Biochemist: The target is the TipAS antibiotic-recognition domain-containing protein from Actinomycetes: MDEVSLYLDLVERVLREDPQQREGQAHMNALQRQWPDLAKQIAGTDLDPFSLDHRLPVYLAWVERQLGSSGSPADR

The starting nanobody, numbered sequentially along its chain, is: QLQLVESGGGLVQAGGSMRLSCAASRNIRLFEMGWHRQAPGKQRELVAKIYLIITDYADSVKGRFTISRDNTKNTVYLQMNSLKVEDTAVYYCAALDMITQEEYWGQGTQVTVSS

Folding the sequences together gives this model.
Amino acid sequence: MDEVSLYLDLVERVLREDPQQREGQAHMNALQRQWPDLAKQIAGTDLDPFSLDHRLPVYLAWVERQLGSSGSPADR
Amino acid sequence: QLQLVESGGGLVQAGGSMRLSCAASRNIRLFEMGWHRQAPGKQRELVAKIYLIITDYADSVKGRFTISRDNTKNTVYLQMNSLKVEDTAVYYCAALDMITQEEYWGQGTQVTVSS
């Protein structure tokens, strides 16, 4: 299982634990749980979707770049 | 480029059940997948959508229809139970790329509910 898939599985788990949370909140909570250094890099920046779900496209592009296998373009 | 191919449509009696499938040509984990329908003379309407585990349904189908996905098969399903004549429509699979916001559509599959 690649890291992007593991991340998305964790987002799904976080959503199940608290279905009321915003989608962007679930993404940041998941990132904080397993990749806290990455969460720290973007918390409070323009990439942070925690309170602003409209940032999710840019955030997801960034997460995919961080967690995708370097030297192995997994879905190519 | 994402290709979507619907299957499973056909004729069914009212009160019956039917499952639609939408096979995608690549990984769909970062897509919002959905089913839309268009009855003759009516506007196309959202039936159900799913992203990750988040689902949403049109009020007219809540409790009767269930959207689901199998990420290992790149396939999305629509389970339709307690079918009514008013569910008769062409059903379209749609995908929204959550990164690029590009939309992709299948060709549609006819569902006809007879009384």
């Amino acid at each position: 299982m690649d890291e992007v898939s593991l991340y998305l599985d964790l987002v799904e788990r976080v959503l199940r634990e608290d279905p009321q949370q915003r989608e962007g909140q679930a993404h940041m909570n998941a990132l904080q749980r397993q990749w806290p250094d990455l969460a720290k890099q973007i918390a409070g920046t323009d990439l942070d979707p925690f309170s602003l779900d409209h940032r999710l496209p840019v955030y997801l592009a960034w997460v995919e770049r961080q967690l995708g296998s370097s030297g192995s373009p997994a879905d190519r | 480029q994402l290709q979507l191919v619907e299957s499973g449509g056909g004729l069914v009696q009212a009160g019956g059940s039917m499952r639609l499938s939408c096979a995608a040509s690549r990984n769909i984990r970062l897509f919002e997948m959905g089913w839309h329908r268009q009855a003759p003379g009516k506007q196309r309407e959202l039936v159900a959508k799913i992203y990750l585990i988040i689902t949403d349904y049109a009020d007219s189908v809540k409790g009767r229809f269930t959207i689901s996905r199998d990420n290992t098969k790149n396939t999305v399903y629509l389970q339709m139970n307690s079918l009514k004549v008013e569910d008769t429509a062409v059903y379209y699979c749609a995908a929204l790329d959550m990164i690029t916001q590009e939309e992709y559509w299948g060709q549609g599959t006819q569902v006809t509910v007879s009384s």

Structural biologist: Every structure and effect described here rests on computational prediction rather than measurement.

Biochemist: I only have budget for variants that improve binding. Does binder Leu52 to Ser qualify?

Structural biologist: It doesn't; predicted binding goes down. Leu52, in CDR2, rests against the target's helical Leu8 and Glu12. Small, polar serine probably gives up that packing, though the variant has no reliable pose to inspect.

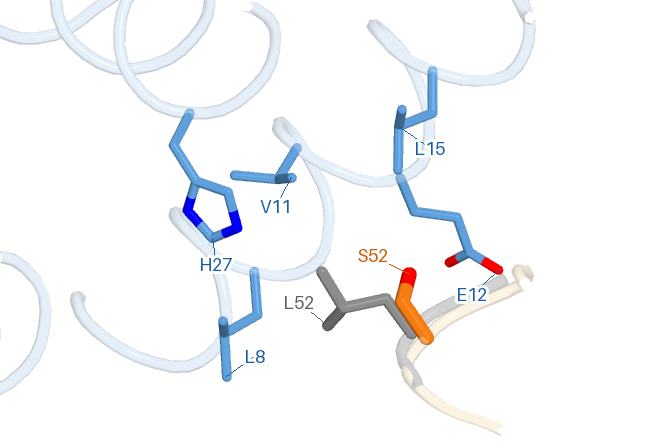
Binder Leu52 to Ser, with the old side chain gray, the new one orange, and target residues including Leu8 and Glu12 blue. Dashes in these pictures mark polar contacts in a single prediction; the description keeps to bonds found in a majority of the models.

Biochemist: Characterise the binding outcome of Tyr51 to Val, also in CDR2.

Structural biologist: Greatly improved predicted binding, making this the baseline. Tyrosine lies against target Glu23, which valine only grazes. Binder Met98 gains contact with target Leu60, while binder Leu52 leaves target Leu8. Removing the ring may let the loops settle differently.

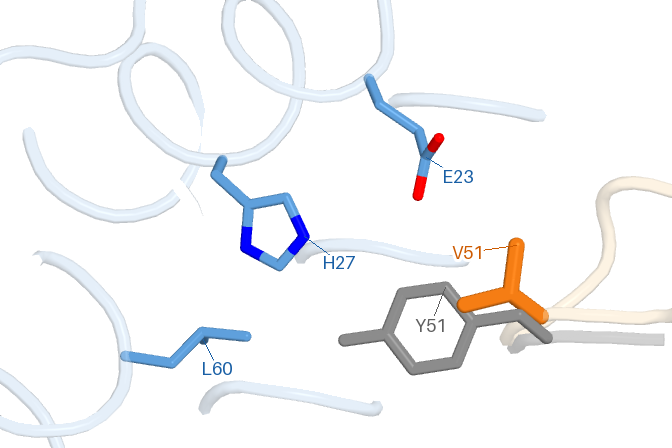
Binder Tyr51 to Val, near target Glu23, His27 and Leu60.

Biochemist: Does binding get worse or better with Arg29 to Met plus Ile99 to Leu?

Structural biologist: Much worse, the prediction says. In CDR1, Arg29 touches target Leu8 and forms salt bridges with Asp9 and Glu12; in CDR3, Ile99 meets target Leu60 and Ala61. No dependable pose emerges. Losing the charge is a plausible cause, but the mutations aren't separated.

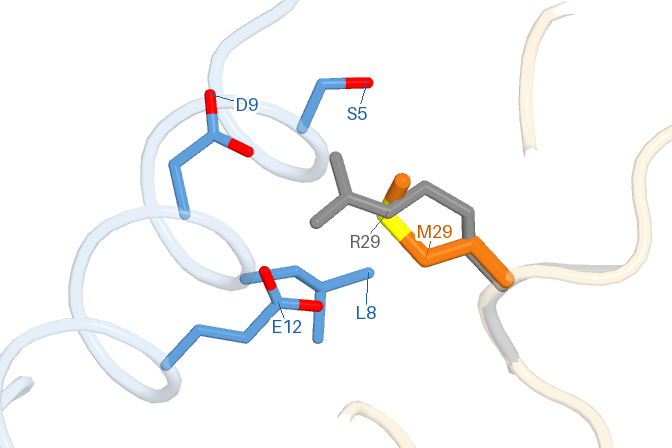
Binder Arg29 to Met, overlaid on the earlier pose near target Asp9 and Glu12.

Biochemist: Where does Arg29 to Tyr, with Leu52 to Ile and Ile99 to Tyr, land relative to the baseline?

Structural biologist: Far below it in predicted binding. Tyrosine cannot replace Arg29's salt bridges, and the other mutations reshape side chains touching target Val11, Glu12, Leu60 and Ala61. The new placement is uncertain, and any of the three could contribute.

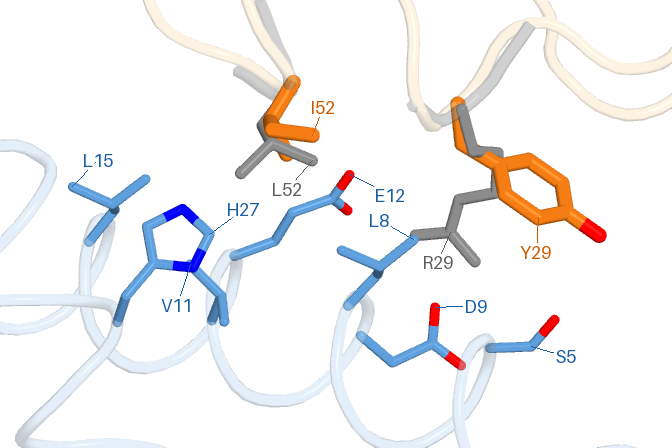
Binder Arg29 to Tyr and Leu52 to Ile, overlaid on the earlier pose near target Asp9, Val11 and Glu12.

Biochemist: Does Leu52 to His earn a place in my budget?

Structural biologist: It doesn't; predicted binding is flat, so leucine stays. Histidine keeps contact with target Val11, trades Glu12 for Leu15 and Glu23, and hydrogen-bonds to Glu23 and His27. Those bonds may only repay the cost of burying a polar ring.

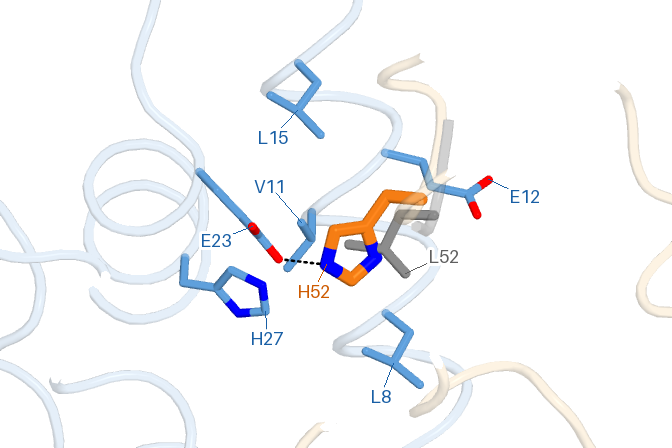
Binder Leu52 to His, near target Val11, Leu15, Glu23 and His27.

Biochemist: Characterise the outcome of Ile53 to Trp.

Structural biologist: Severely impaired predicted binding. This CDR2 isoleucine fits against Glu12, Leu15 and Arg16 along a target helix. Tryptophan may be too bulky there, although without a trustworthy pose that remains an inference.

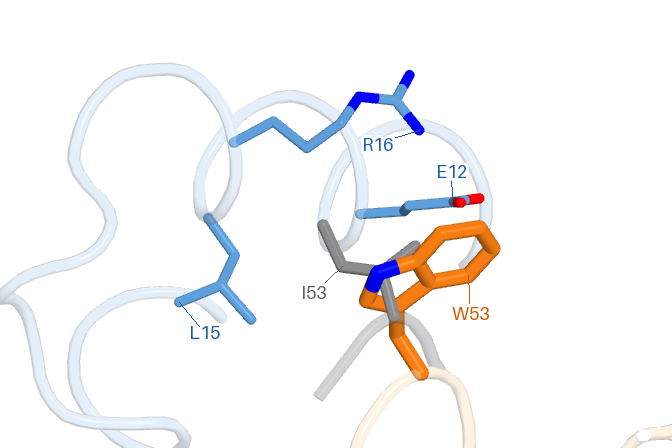
Binder Ile53 to Trp, near target Glu12, Leu15 and Arg16.

Biochemist: Is binding worse or better with Arg29 to Asn, Ile53 to Tyr and Thr100 to Ser?

Structural biologist: It is expected to be far worse. Binder Thr100, in CDR3, has no consistent target contact, so I suspect the lost charge at 29 or the ring at 53. The complex is too uncertain to say which.

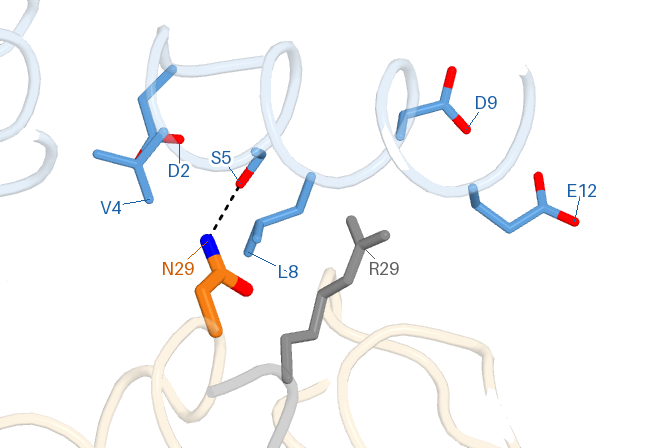
Binder Arg29 to Asn, near target Leu8, Asp9 and Glu12.

Biochemist: Where does Arg29 to His land on its own?

Structural biologist: Far below the baseline, as modelled. Histidine touches target Ser5 and Leu8, but both salt bridges, to Asp9 and Glu12, disappear. It is shorter than arginine and mostly neutral, suggesting that this acidic patch rewards reach and positive charge.

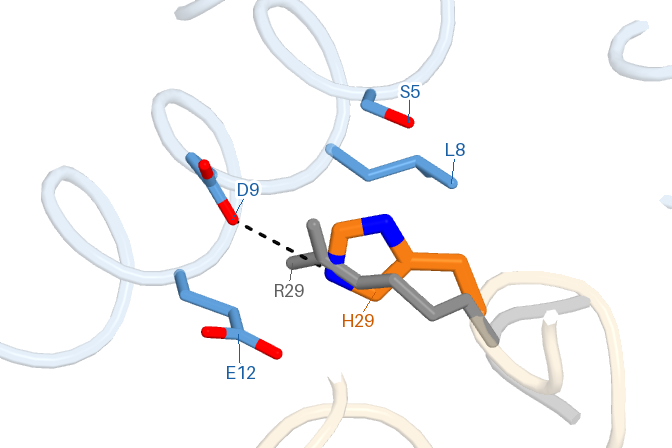
Binder Arg29 to His, near target Ser5, Leu8, Asp9 and Glu12.

Biochemist: Does Arg29 to His qualify for my budget alongside Ile53 to Asp and Ile54 to Lys?

Structural biologist: It doesn't; predicted binding drops sharply, with no credible pose. Besides losing arginine, the binder puts charges where two isoleucines cover target Leu15, which probably sacrifices hydrophobic packing.

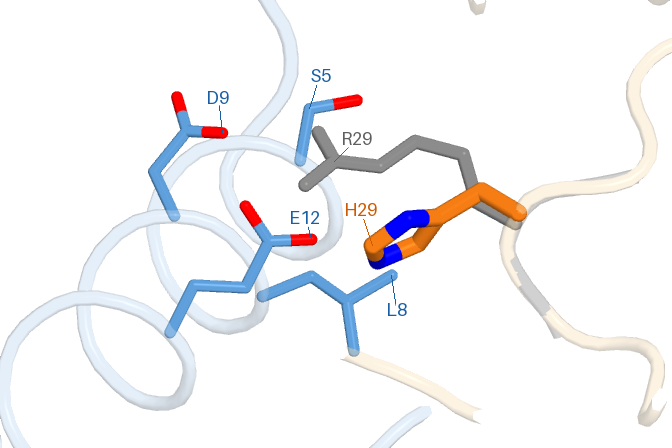
Binder Arg29 to His, overlaid on the earlier pose near target Asp9 and Glu12.

Biochemist: Characterise Ile53 to Leu together with Ile54 to Tyr.

Structural biologist: Strongly impaired binding in the prediction. Leucine retains target Glu12, Leu15 and Arg16. Tyrosine retains target Leu15 and Glu23 and adds hydrogen bonds to the backbone of Gln21 and Glu23. These contacts don't explain the decline.

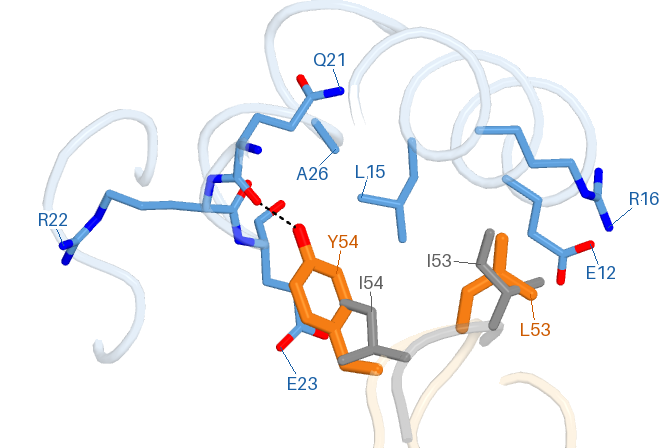
Binder Ile53 to Leu and Ile54 to Tyr, near target Leu15, Gln21 and Glu23.

Biochemist: Do Ile54 to Trp, Met98 to Lys and Ile99 to Tyr make binding worse or better?

Structural biologist: Much worse, by prediction. Large rings replace isoleucines that sit against target Leu15 and Glu23, and Leu60 and Ala61, while a charge arrives beside Leu60. Crowding is possible, but the binder cannot be placed with confidence.

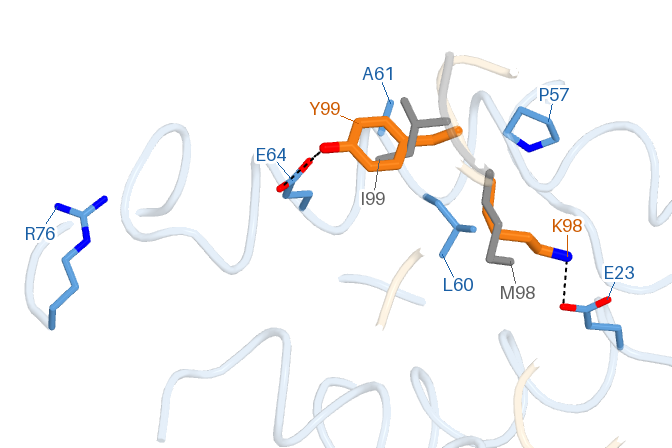
Binder Met98 to Lys and Ile99 to Tyr, near target Glu23, Leu60 and Ala61.

Biochemist: Where does the combination of Leu52 to His, Ile54 to Arg and Met98 to Lys land?

Structural biologist: Above the baseline in predicted binding, so all three carry forward. His52 again hydrogen-bonds to target Glu23 and His27. Arg54 exchanges packing for hydrogen bonds to the target's loop backbone at Pro19 and Gln21. Lys98 keeps contact with target Leu60 and adds a salt bridge to Glu23, as suits a hydrocarbon chain with a charged tip. His52 alone is neutral, so the gain seems to need at least one of its companions.

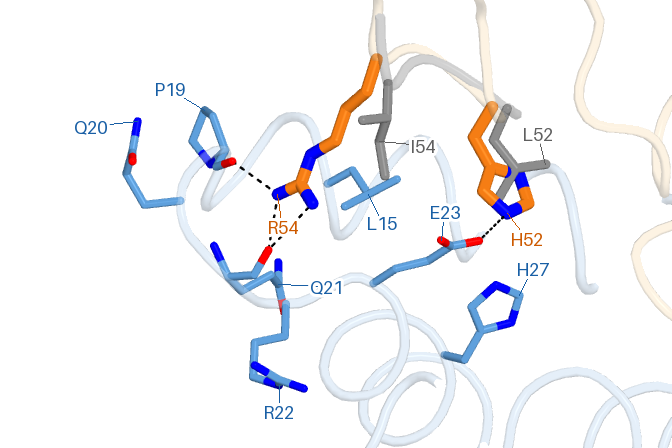
Binder Leu52 to His and Ile54 to Arg, near target Pro19, Gln21, Glu23 and His27.

Biochemist: Is Arg54 to Asn worth my budget?

Structural biologist: No; predicted binding is level, and arginine stays. Asparagine loses the backbone hydrogen bonds and only brushes target Leu15 and Pro19, so those bonds apparently add little overall.

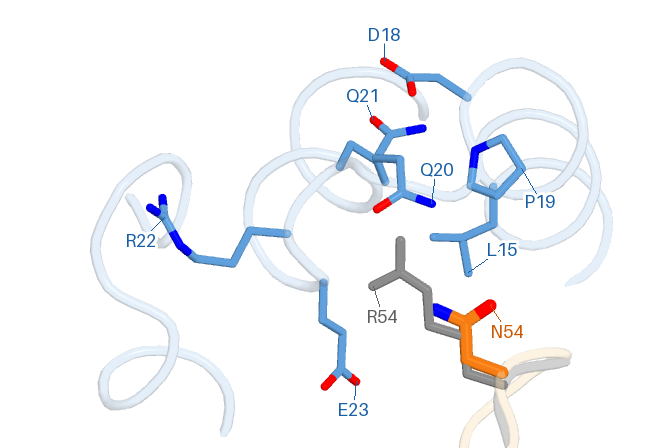
Binder Arg54 to Asn, near target Leu15, Pro19 and Gln21.

Biochemist: Characterise Val51 to Trp with Glu103 to Thr.

Structural biologist: Essentially unchanged predicted binding, so neither is kept. Where valine hardly reaches target Glu23, tryptophan hydrogen-bonds to it and lies against both it and Leu60. However, binder His52 and Lys98 lose their polar links to Glu23, and binder Leu30 loses target Leu60. Gains and losses may cancel. Position 103 makes no lasting contact.

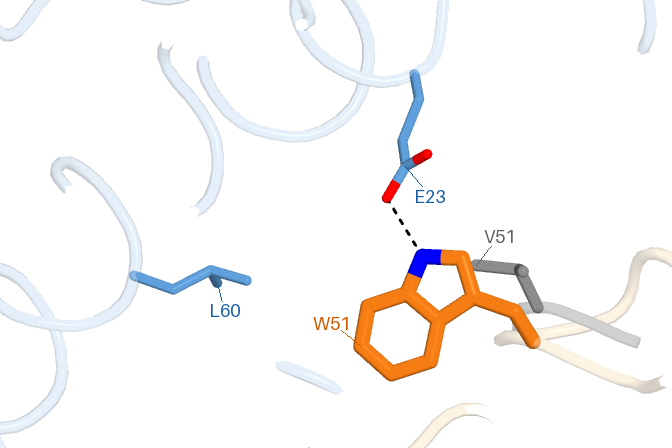
Binder Val51 to Trp, near target Glu23 and Leu60.

Biochemist: Is Glu103 to Thr alone worse or better?

Structural biologist: Most likely neither, according to the prediction, and the baseline stands. Neither side chain at this CDR3 position steadily engages the target, which fits that indifference.

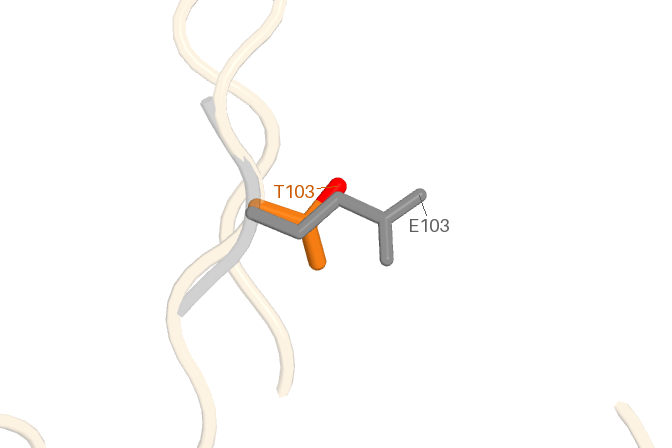
Binder Glu103 to Thr, with no target residue close enough to draw.

Biochemist: Where does Phe31 to Tyr plus Lys98 to Arg land?

Structural biologist: Above the baseline, as computed, and it takes over. In CDR1, Tyr31 just reaches target Asp75, whereas phenylalanine has no stable contact. Arg98 preserves lysine's salt bridge to target Glu23 and contact with Leu60. Elsewhere, binder Asn27 gains a hydrogen bond to target Ser5, and binder His52 gains contact with target Glu12. Binder Arg29 picks up target Ser5 but loses its Glu12 salt bridge. A small repositioning may explain the gain; neither mutation can take sole credit.

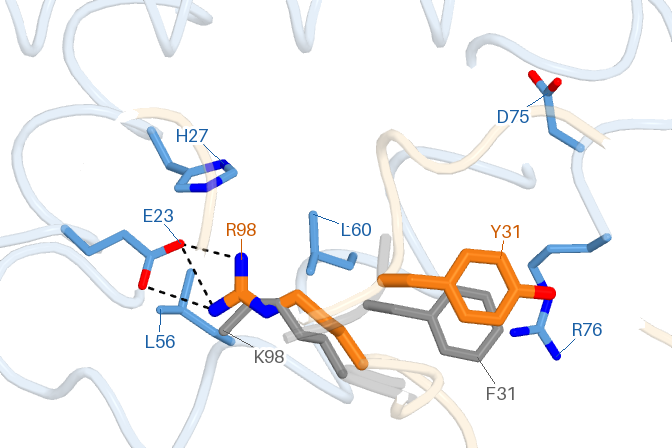
Binder Phe31 to Tyr and Lys98 to Arg, near target Glu23, Leu60 and Asp75.

Biochemist: Does a variant with Asn27 to Arg, Val51 to Ile and His52 to Asn qualify for funding?

Structural biologist: It doesn't; expected binding falls. Arg27 keeps the hydrogen bond to target Ser5, adding a salt bridge to Asp2 and contact with Asp75. Ile51, like valine, skims target Glu23. Asn52 retains target Leu15 and the Glu23 hydrogen bond, but loses the His27 bond and packing against Val11, Glu12 and Glu23. Target Glu12 regains its bridge to binder Arg29 but loses a hydrogen bond to binder Asn71. Losing the histidine ring may outweigh the additions, though that change isn't isolated.

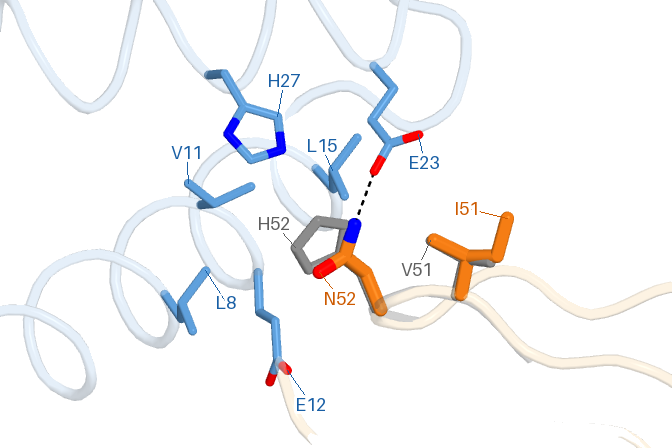
Binder Val51 to Ile and His52 to Asn, near target Val11, Leu15, Glu23 and His27.

Biochemist: Characterise Leu30 to Asp, Tyr31 to His and Arg98 to Gln together.

Structural biologist: Heavily impaired predicted binding, without a convincing pose. Leu30, in CDR1, nestles among target Leu8, Leu60 and Arg76, a largely greasy setting that probably disfavors aspartate. Glutamine cannot form Arg98's salt bridge with target Glu23, while Tyr31 has little contact to lose. Their separate effects are unknown.

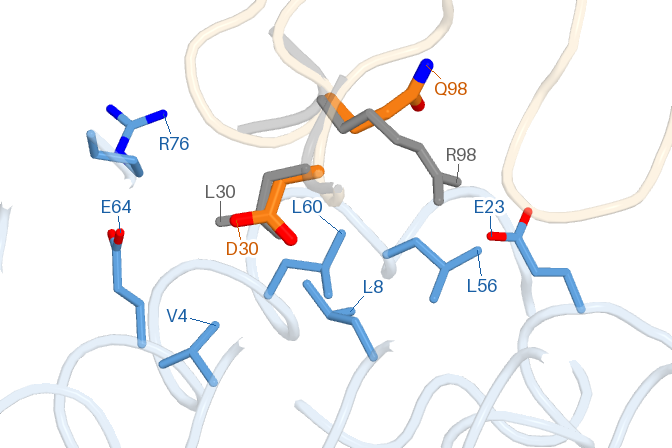
Binder Leu30 to Asp and Arg98 to Gln, overlaid on the earlier pose near target Leu8, Glu23 and Leu60.

Biochemist: Which design comes out best overall?

Structural biologist: The one carrying Phe31 to Tyr, Tyr51 to Val, Leu52 to His, Ile54 to Arg and Met98 to Arg. It has a confidently modelled interface and far better predicted binding than the start.

Its sequence is: QLQLVESGGGLVQAGGSMRLSCAASRNIRLYEMGWHRQAPGKQRELVAKIVHIRTDYADSVKGRFTISRDNTKNTVYLQMNSLKVEDTAVYYCAALDRITQEEYWGQGTQVTVSS

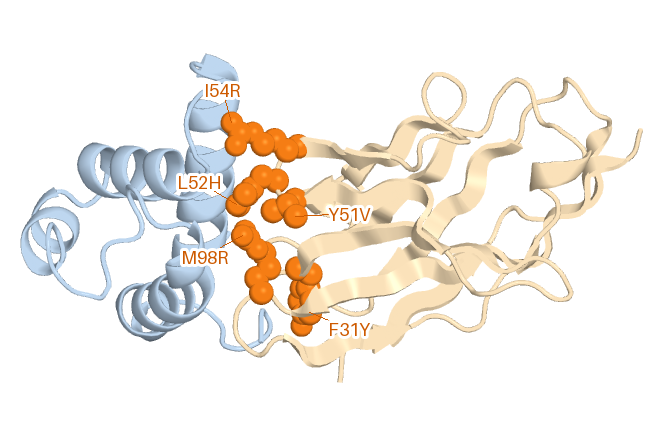
The final complex, with the target pale blue, the binder pale orange and side chains that differ from the start as orange spheres.

Biochemist: What does this target want from a binder?

Structural biologist: The predictions favor long, positive side chains facing its acidic residues: binder Arg29 at target Asp9, and arginine or lysine at 98 spanning target Glu23 and Leu60. They also favor keeping aliphatic packing, with binder Leu30 against target Leu8 and Leu60, binder Ile53 against target Leu15, and binder Ile99 against target Leu60 and Ala61. The evidence for 30, 98 and 99 comes only from combined mutations.

At binder position 51, valine is much preferred to tyrosine, though tryptophan's tolerance in a later background argues against a simple size rule. At 52, leucine or histidine serves, with histidine linking target Glu23 and His27. Position 54 accepts arginine or asparagine, and 103 matters little. Binder Asn27, framework Asn71 and Asp97 add polar links to target Ser5, Glu12 and Arg76, respectively.

The predictions argue against replacing Arg29, putting tryptophan at 53 or shrinking 52 to a small polar residue. They also caution against choosing a mutation just because it adds hydrogen bonds.